# Reading an Interface: A Nanobody on a DUF4111 Domain Protein

The target is a DUF4111 domain-containing protein from Clostridium sp. AM29-11AC; the sequence shown may be only one domain of it. The binder is a nanobody of 116 residues, numbered sequentially along the chain rather than by an antibody scheme. Every structure and every outcome here is computed; none has been measured.

Target sequence: MYPLYTVASNYSDTLDCVEEIVNNPVYCILNLCRFYALIRDDLTLSKYDGGKWALENMDSNYNDVIKNAMEDYLSDTNNSYDNTRLKEFAGEAISLINDCVNTNKIRK

Starting nanobody: QVQLQESGGGLVQAGGSLRLSCAASGNTSNIKVMGWYRQAPGKEREFVAGILGSYTYYADSVKGRFTISRDNAKNTVYLQMNSLKPEDTAVYYCAAHDARLKEFYWGQGTQVTVSS

Predicted structure:
Amino acid sequence: MYPLYTVASNYSDTLDCVEEIVNNPVYCILNLCRFYALIRDDLTLSKYDGGKWALENMDSNYNDVIKNAMEDYLSDTNNSYDNTRLKEFAGEAISLINDCVNTNKIRK
Amino acid sequence: QVQLQESGGGLVQAGGSLRLSCAASGNTSNIKVMGWYRQAPGKEREFVAGILGSYTYYADSVKGRFTISRDNAKNTVYLQMNSLKPEDTAVYYCAAHDARLKEFYWGQGTQVTVSS
Repeated sequence: MYPLYTVASNYSDTLDCVEEIVNNPVYCILNLCRFYALIRDDLTLSKYDGGKWALENMDSNYNDVIKNAMEDYLSDTNNSYDNTRLKEFAGEAISLINDCVNTNKIRK
Repeated sequence: QVQLQESGGGLVQAGGSLRLSCAASGNTSNIKVMGWYRQAPGKEREFVAGILGSYTYYADSVKGRFTISRDNAKNTVYLQMNSLKPEDTAVYYCAAHDARLKEFYWGQGTQVTVSS
């Protein structure tokens, strides 16, 4: 069953992150990272490893946001996040994902 | 409402090839994930292949033999099936997901029969 529903659900959750990231930053940050790794590079990663990948593959301006989410995910810590930076990150990540999703696949 | 129409099924000998098509019509602007499932008699429907943008993915049993592709201008997804085996015999169903409504649509299926 699962792979079509899983990818579809994850993509839809990705689109929801613009509104949800301020309320659930750890989940949204790490899911955006790992979904982008899947769509761009065909990598199936854990949430933590998605964050590690993003540190090397996304704009380094957001490294602090990504590192804080990785720490909170592993350690049950509660880092503070700036809502403006969260929304900027979500917008950037979603734009990158949608560039991949909307790429023309027609050969010729 | 989205309607999916499969075509291209039929009878083929083992080792042969078939190409399935699935045309989507109706309100298709938010149809992003599309793919194929199949159901053999007495078995549960199983995933075959999916596509989202340039990303494609497959069930292990068909990797290397089947290729999914999509023509966005025609809202049509294709399944190229090569090196067919009798165990590929099934009704093949097209599936599509509307990312805004979060709903799946299914075609009515097309029979593929692979003889020994």

How does the starting design sit? In its modelled pose it covers a largely apolar patch built from two target helices and a stretch near the end of the chain. CDR2 reaches deepest: L52 lies among target V7, Y11, F35, I39 and V101, while Y55 covers L38, I39 and D42, and Y57 rests against P3, L4 and V7. From CDR1, K32 meets Y11, and V33 meets L4, V7 and A8. In CDR3, H97 touches A8, A99 touches Y11 and bonds to S12 through its backbone, K102 forms a salt bridge with D16, and F104 covers L4, Y5 and A8. The framework helps too, with Y37 and F47 at the target's first residues and D71 against I106.

This design is the first incumbent. Each variant below is compared with the incumbent of the moment, and replaces it only if it is predicted to do better.

## 1. G35R with A99G

What happens when a glycine in CDR1 becomes arginine and an alanine in CDR3 becomes glycine?

Result: the pair is expected to reduce affinity sharply, and the incumbent stays. Before the change, G35 only grazes target L4, while A99 touches Y11 and holds S12 with a backbone hydrogen bond. The variant has no reliable modelled pose, so its contacts cannot be compared. One plausible inference is that R35 brings bulk and charge to a spot beside an apolar leucine, but the two mutations are not separated.

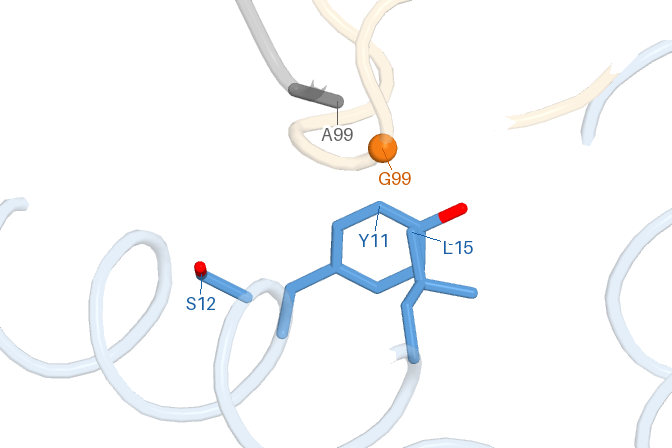
A99G in close-up, with the old side chain in gray, the new one in orange and target residues Y11, S12 and L15 in blue. Throughout, dashed lines are the polar contacts of just the one model drawn; the text counts only contacts that most of the models share.

## 2. L52D with S54T

Now take two CDR2 positions: what if L52 becomes aspartate while S54 becomes threonine?

Result: this variant underperforms in silico by a wide margin and is set aside. L52 starts out surrounded by V7, Y11, F35, I39 and V101 of the target, whereas S54 makes only slight contact with C100. Again the model gives no dependable pose. The likely problem is a negative charge placed where the target offers mostly apolar side chains, although S54T could also contribute.

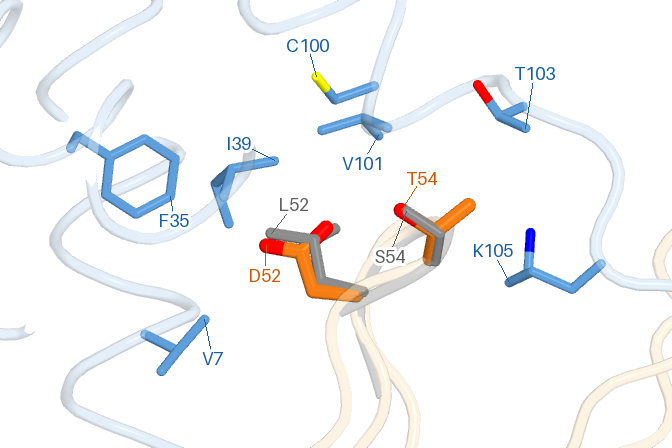
L52D and S54T, with the variant laid onto the earlier design's pose, near target V7, F35, I39, C100, V101, T103 and K105.

## 3. V33F with Y55F

Two aromatic rings next: V33 in CDR1 and Y55 in CDR2 both become phenylalanine. Does the interface accept them?

Result: affinity is expected to fall steeply, so neither mutation is kept. The binder settles into a different pose. Residue 33 leaves L4, V7 and A8 for Y11 and L15, and residue 55 trades L38, I39 and D42 for K87. The added size at position 33 may be hard to fit in the original arrangement, but the pair leaves the cause open.

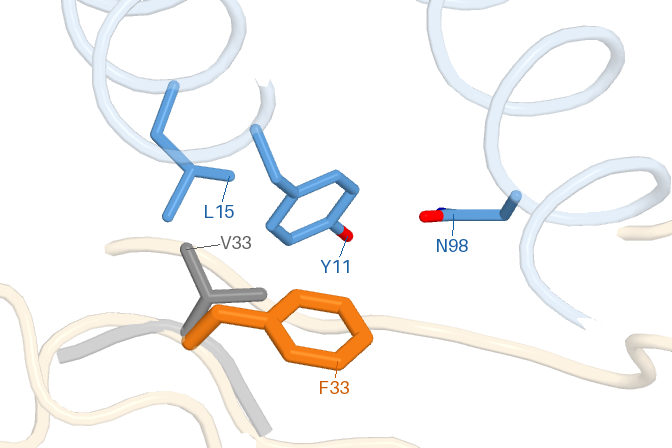
V33F, with the old binder laid onto the new pose, near target Y11, L15 and N98.

## 4. H97Y

Consider a single mutation in CDR3: H97 becomes tyrosine. Is the larger aromatic ring welcome?

Result: the variant underperforms in silico, and H97 remains. Y97 still touches A8, and K32 gains a hydrogen bond to N102. Against that, V33 loses V7, K102 loses its contact with S12, and F104 loses A8. The larger side chain may disturb its neighbors, an inference that fits these scattered losses without proving the point.

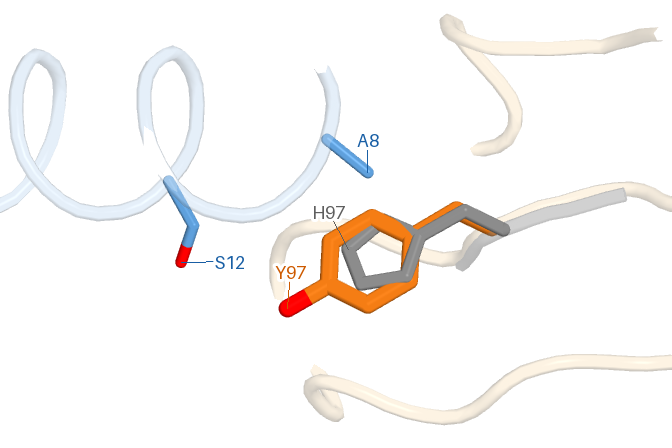
H97Y in close-up with target A8 and S12.

## 5. H97D

What if the same histidine becomes aspartate instead, small and negatively charged?

Result: H97D is also expected to reduce affinity, and the incumbent is unchanged. D97 keeps the contact with A8, yet A99 loses both Y11 and its backbone hydrogen bond to S12, and K102 no longer touches S12. A charged group set against an apolar alanine is a poor match, which may be part of the reason.

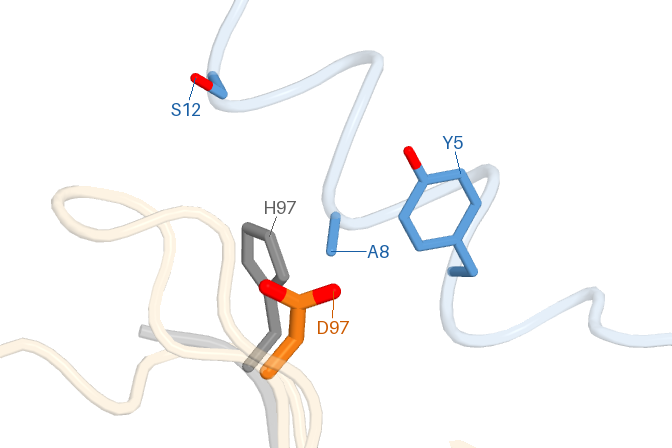
H97D in close-up with target Y5, A8 and S12.

## 6. Y55F with Y57A

Back to CDR2. Y55 loses only its hydroxyl, while Y57 is cut back to alanine. What does the pair do?

Result: it performs about level with the incumbent in silico, which is no reason to replace it. F55 keeps L38 and I39, gains V7 and gives up D42. A57 has no lasting contact in place of the old ones with P3, L4 and V7, and V33 also loses V7. Meanwhile the backbone of S54 gains hydrogen bonds to C100, backbone to backbone, and to K105. These gains may offset the losses; the effect of each mutation stays hidden.

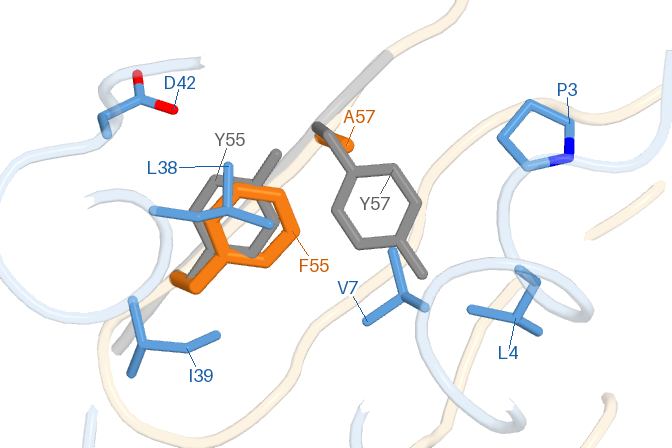
Y55F and Y57A in close-up with target P3, L4, V7, L38, I39 and D42.

## 7. L52F

L52 sits in an apolar pocket. Would a phenylalanine fill it as well?

Result: L52F underperforms in silico, so leucine stays. The contacts do not explain why. F52 touches the same five residues, V7, Y11, F35, I39 and V101, and there are even gains nearby: the side chain of S54 bonds to the backbone of C100, and Y55 bonds to D42. A strained fit for the bulkier ring is possible, but nothing listed shows it.

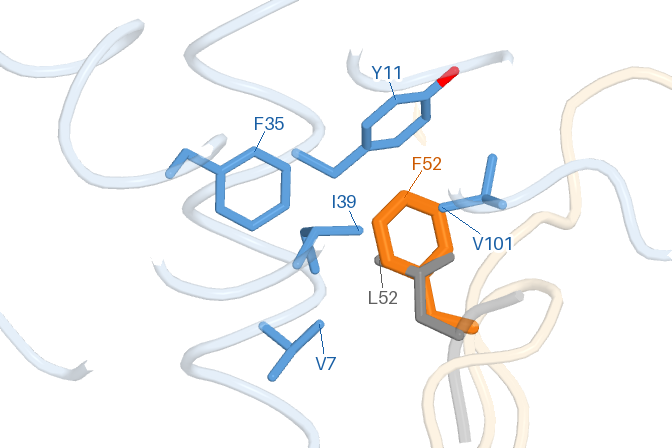
L52F in close-up with target V7, Y11, F35, I39 and V101.

## 8. Y57F

Suppose Y57 alone changes to phenylalanine, keeping the ring and dropping the hydroxyl. Does that matter?

Result: the variant outperforms the incumbent in silico and takes its place, so F57 is carried forward. The ring still rests against P3, L4 and V7. Elsewhere N72 gains a contact with N104, and V33 loses one with V7. Since those three neighbors are apolar, a side chain without a polar group may simply suit them better.

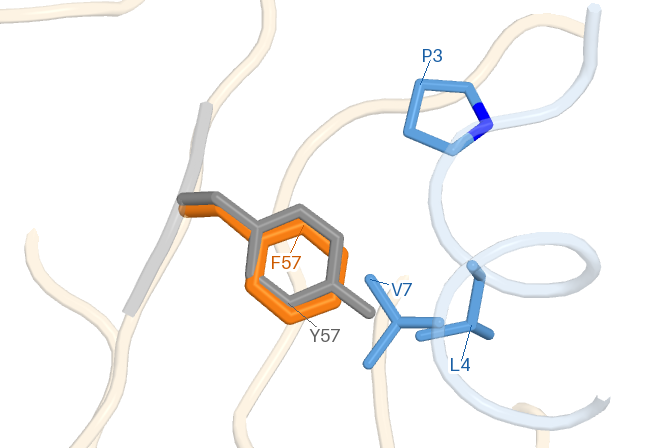
Y57F in close-up with target P3, L4 and V7.

## 9. Y55R with A99I

With F57 in place, Y55 becomes arginine and A99 becomes isoleucine. Can charge at one site and bulk at the other work together?

Result: the pair is expected to reduce affinity and is dropped. R55 forms a salt bridge with D42 and keeps I39, but loses L38. I99 touches Y11, S12 and L15, yet the backbone hydrogen bond to S12 is gone. L52 also loses F35, F57 loses P3, and K102 loses S12. The new salt bridge apparently does not pay for these losses, and the blame cannot be divided.

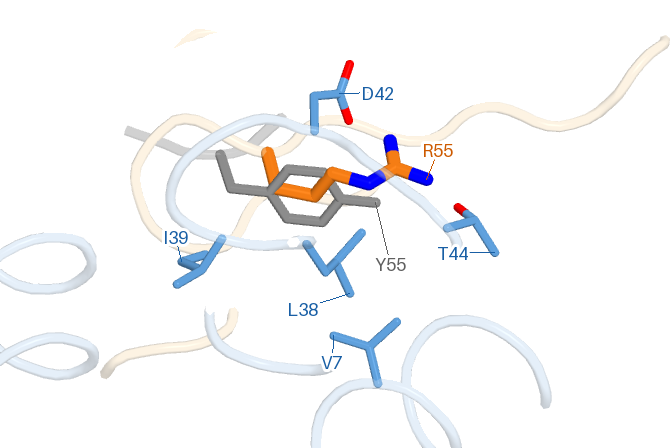
Y55R in close-up with target V7, L38, I39, D42 and T44.

## 10. S54R with A95V

Here S54 in CDR2 becomes arginine, and A95 in CDR3 becomes valine. What should we expect from a long charged side chain and a slightly larger apolar one?

Result: this variant outperforms the incumbent in silico, and both mutations are carried forward with F57. S54 had only slight contact with C100 and T103; R54 lies against C100 and R107. V95 now makes a proper contact with L4, which A95 merely brushed. Y55 gains V7, while N72 loses N104. More apolar surface against L4 is a sensible contribution, but R54 sits near the like charge of R107, and the pair does not show which mutation helps.

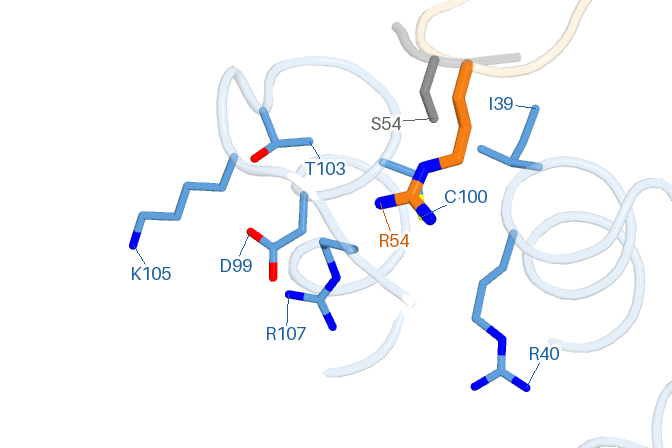
S54R in close-up with target I39, R40, D99, C100, T103, K105 and R107.

## 11. H97Y

H97Y returns, now in a binder carrying R54, F57 and V95. Does the new setting change the answer?

Result: this time it ranks about equal to the incumbent in silico, and H97 is retained. Y97 touches A8 and S12 and forms a hydrogen bond to S12, while N72 bonds to N104. In exchange, A99 loses its backbone hydrogen bond to S12, and both L52 and Y55 lose V7. The new polar contact may roughly balance what is lost.

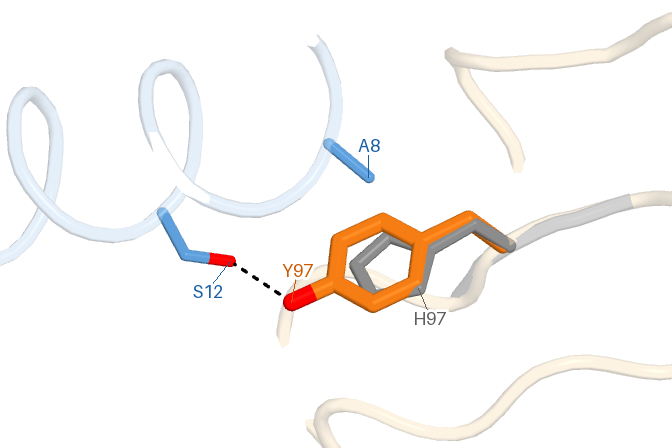
H97Y in close-up, in the updated binder, with target A8 and S12.

## 12. K32L with A99L

Two leucines now: one replaces K32 in CDR1, the other A99 in CDR3. Does more apolar surface help?

Result: the variant underperforms in silico and is not adopted. In the incumbent, K32 touches Y11 and V101 and bonds to N102; L32 keeps only Y11. L99 reaches S12 and L15 but gives up Y11 and the backbone hydrogen bond to S12. L52 also loses F35 and I39, and Y55 loses V7. Leucine cannot make the lysine side chain's hydrogen bond, a likely cost, though A99L may weigh as much.

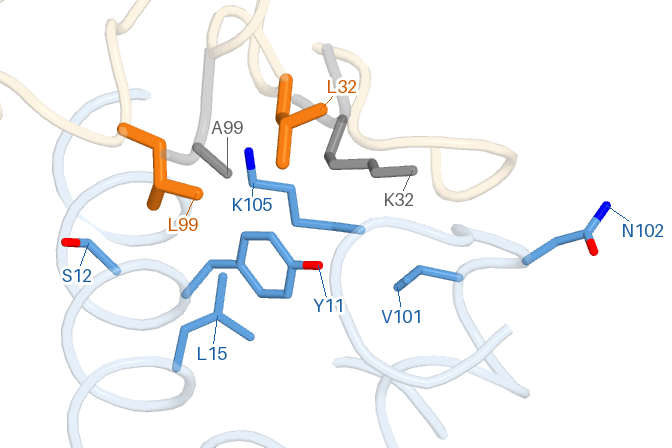
A99L and K32L in close-up with target Y11, S12, L15, V101, N102 and K105.

## 13. L52I with H97Y

What if L52 becomes isoleucine, equally apolar but differently shaped, alongside H97Y?

Result: the pair is predicted to leave affinity about where it was, and the incumbent holds. I52 keeps Y11 and V101 but loses V7, F35 and I39. Y97 again gains S12, including a hydrogen bond, as A99 loses its own bond there. R54 loses C100, and Y55 loses V7. The new S12 contact may compensate for part of this, but the contact list alone would suggest a weaker result.

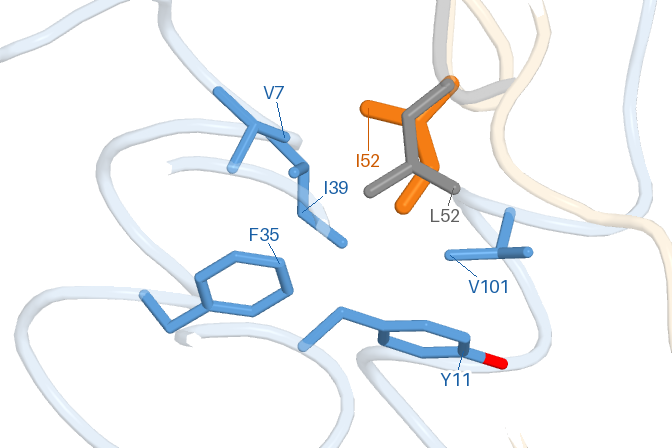
L52I in close-up with target V7, Y11, F35, I39 and V101.

## 14. Y55G

How much does the side chain at position 55 matter? Y55G removes it altogether.

Result: affinity is expected to drop severely, and Y55 stays. The tyrosine touches V7, L38, I39 and D42; glycine leaves a faint contact with I39. F57 and F104 both lose L4 as well. With no side chain to cover this part of the target, the loss is easy to understand, and here a single mutation accounts for it.

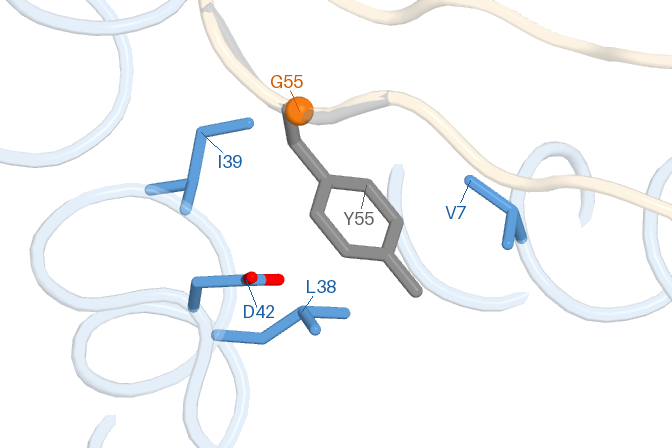
Y55G in close-up with target V7, L38, I39 and D42.

## 15. F104L

In CDR3, F104 becomes leucine, still apolar but no longer aromatic. Is the ring essential?

Result: the variant is level with the incumbent in silico and does not displace it. F104 covers L4, Y5 and A8, whereas L104 keeps only Y5. H97 gains Y5, and L52 loses V7. The retained apolar contact, with help from H97, may be enough to hold the prediction steady.

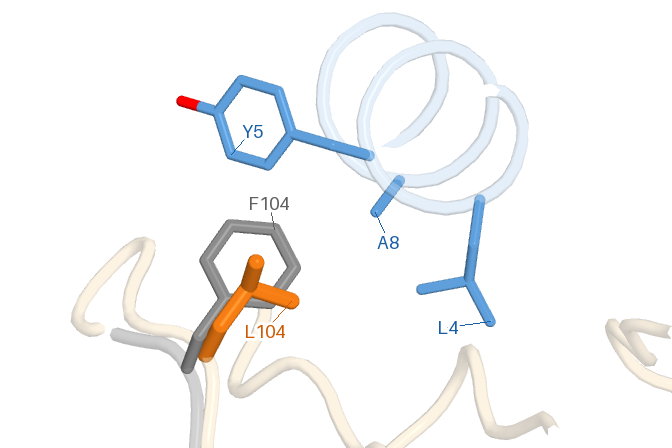
F104L in close-up with target L4, Y5 and A8.

## 16. L52I with F104L

Finally, two apolar swaps together: L52I and F104L. Do they add up to anything?

Result: no clear change in predicted affinity, so neither is adopted. I52 keeps Y11, I39 and V101 but loses V7 and F35, and L104 again keeps only Y5. R54 loses C100, and Y55 loses V7. Both replacements remain apolar, which may explain the tolerance, though the lost contacts do not show up in the outcome.

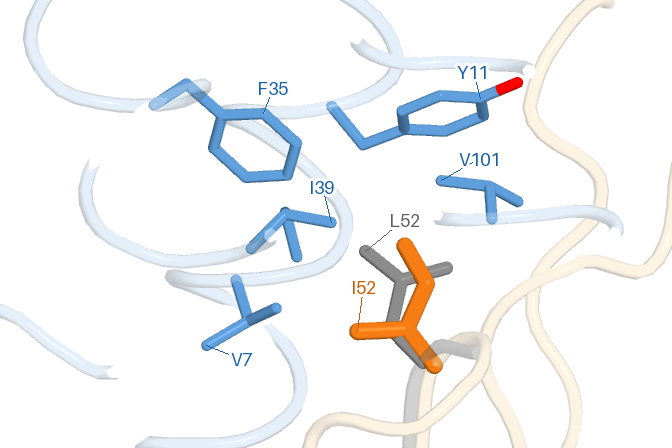
L52I in close-up, in the variant that also carries F104L, with target V7, Y11, F35, I39 and V101.

## The final design

The last incumbent is the overall best: the starting nanobody with S54R, Y57F and A95V. It is expected to enhance affinity relative to the start, and its modelled interface carries moderate confidence.

Final nanobody: QVQLQESGGGLVQAGGSLRLSCAASGNTSNIKVMGWYRQAPGKEREFVAGILGRYTFYADSVKGRFTISRDNAKNTVYLQMNSLKPEDTAVYYCVAHDARLKEFYWGQGTQVTVSS

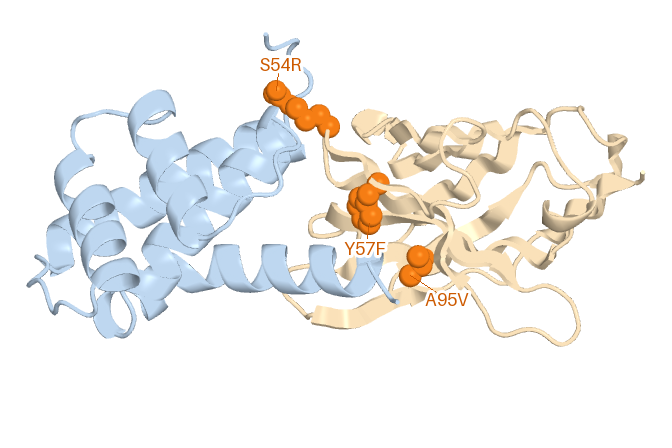
The whole final complex, with the target in pale blue, the binder in pale orange and the side chains that differ from the start as orange spheres.

## What this target wants from a binder

The predictions favor a CDR2 that presents apolar and aromatic side chains to the target's helices. Position 55 has the clearest case: removing its side chain is costly, and tyrosine is the safest choice. Phenylalanine there remains unsettled, because it appears only in pairs with mixed outcomes. At 57 the predictions favor phenylalanine against P3, L4 and V7. At 52 they favor leucine; isoleucine is tolerated in pairs, phenylalanine is worse, and a charge looks risky, though aspartate is seen only beside S54T.

In CDR3, histidine at 97 is the steady choice: aspartate is worse, and tyrosine ranges from worse to level depending on the surrounding binder. Position 104 needs an apolar side chain, but not necessarily an aromatic one. Alanine at 99 is worth keeping, with its backbone bond to S12, since glycine, isoleucine and leucine all appear in losing pairs, never alone. K32, with its bond to N102, and V33 deserve the same cautious respect.

Arginine at 54 and valine at 95 are favored together, with the credit unassigned. K102, facing D16, is never varied, so its salt bridge is a reasonable feature to keep rather than a tested one. Above all, avoid emptying position 55, and be wary of placing charge in the apolar center or trading existing contacts for sheer bulk.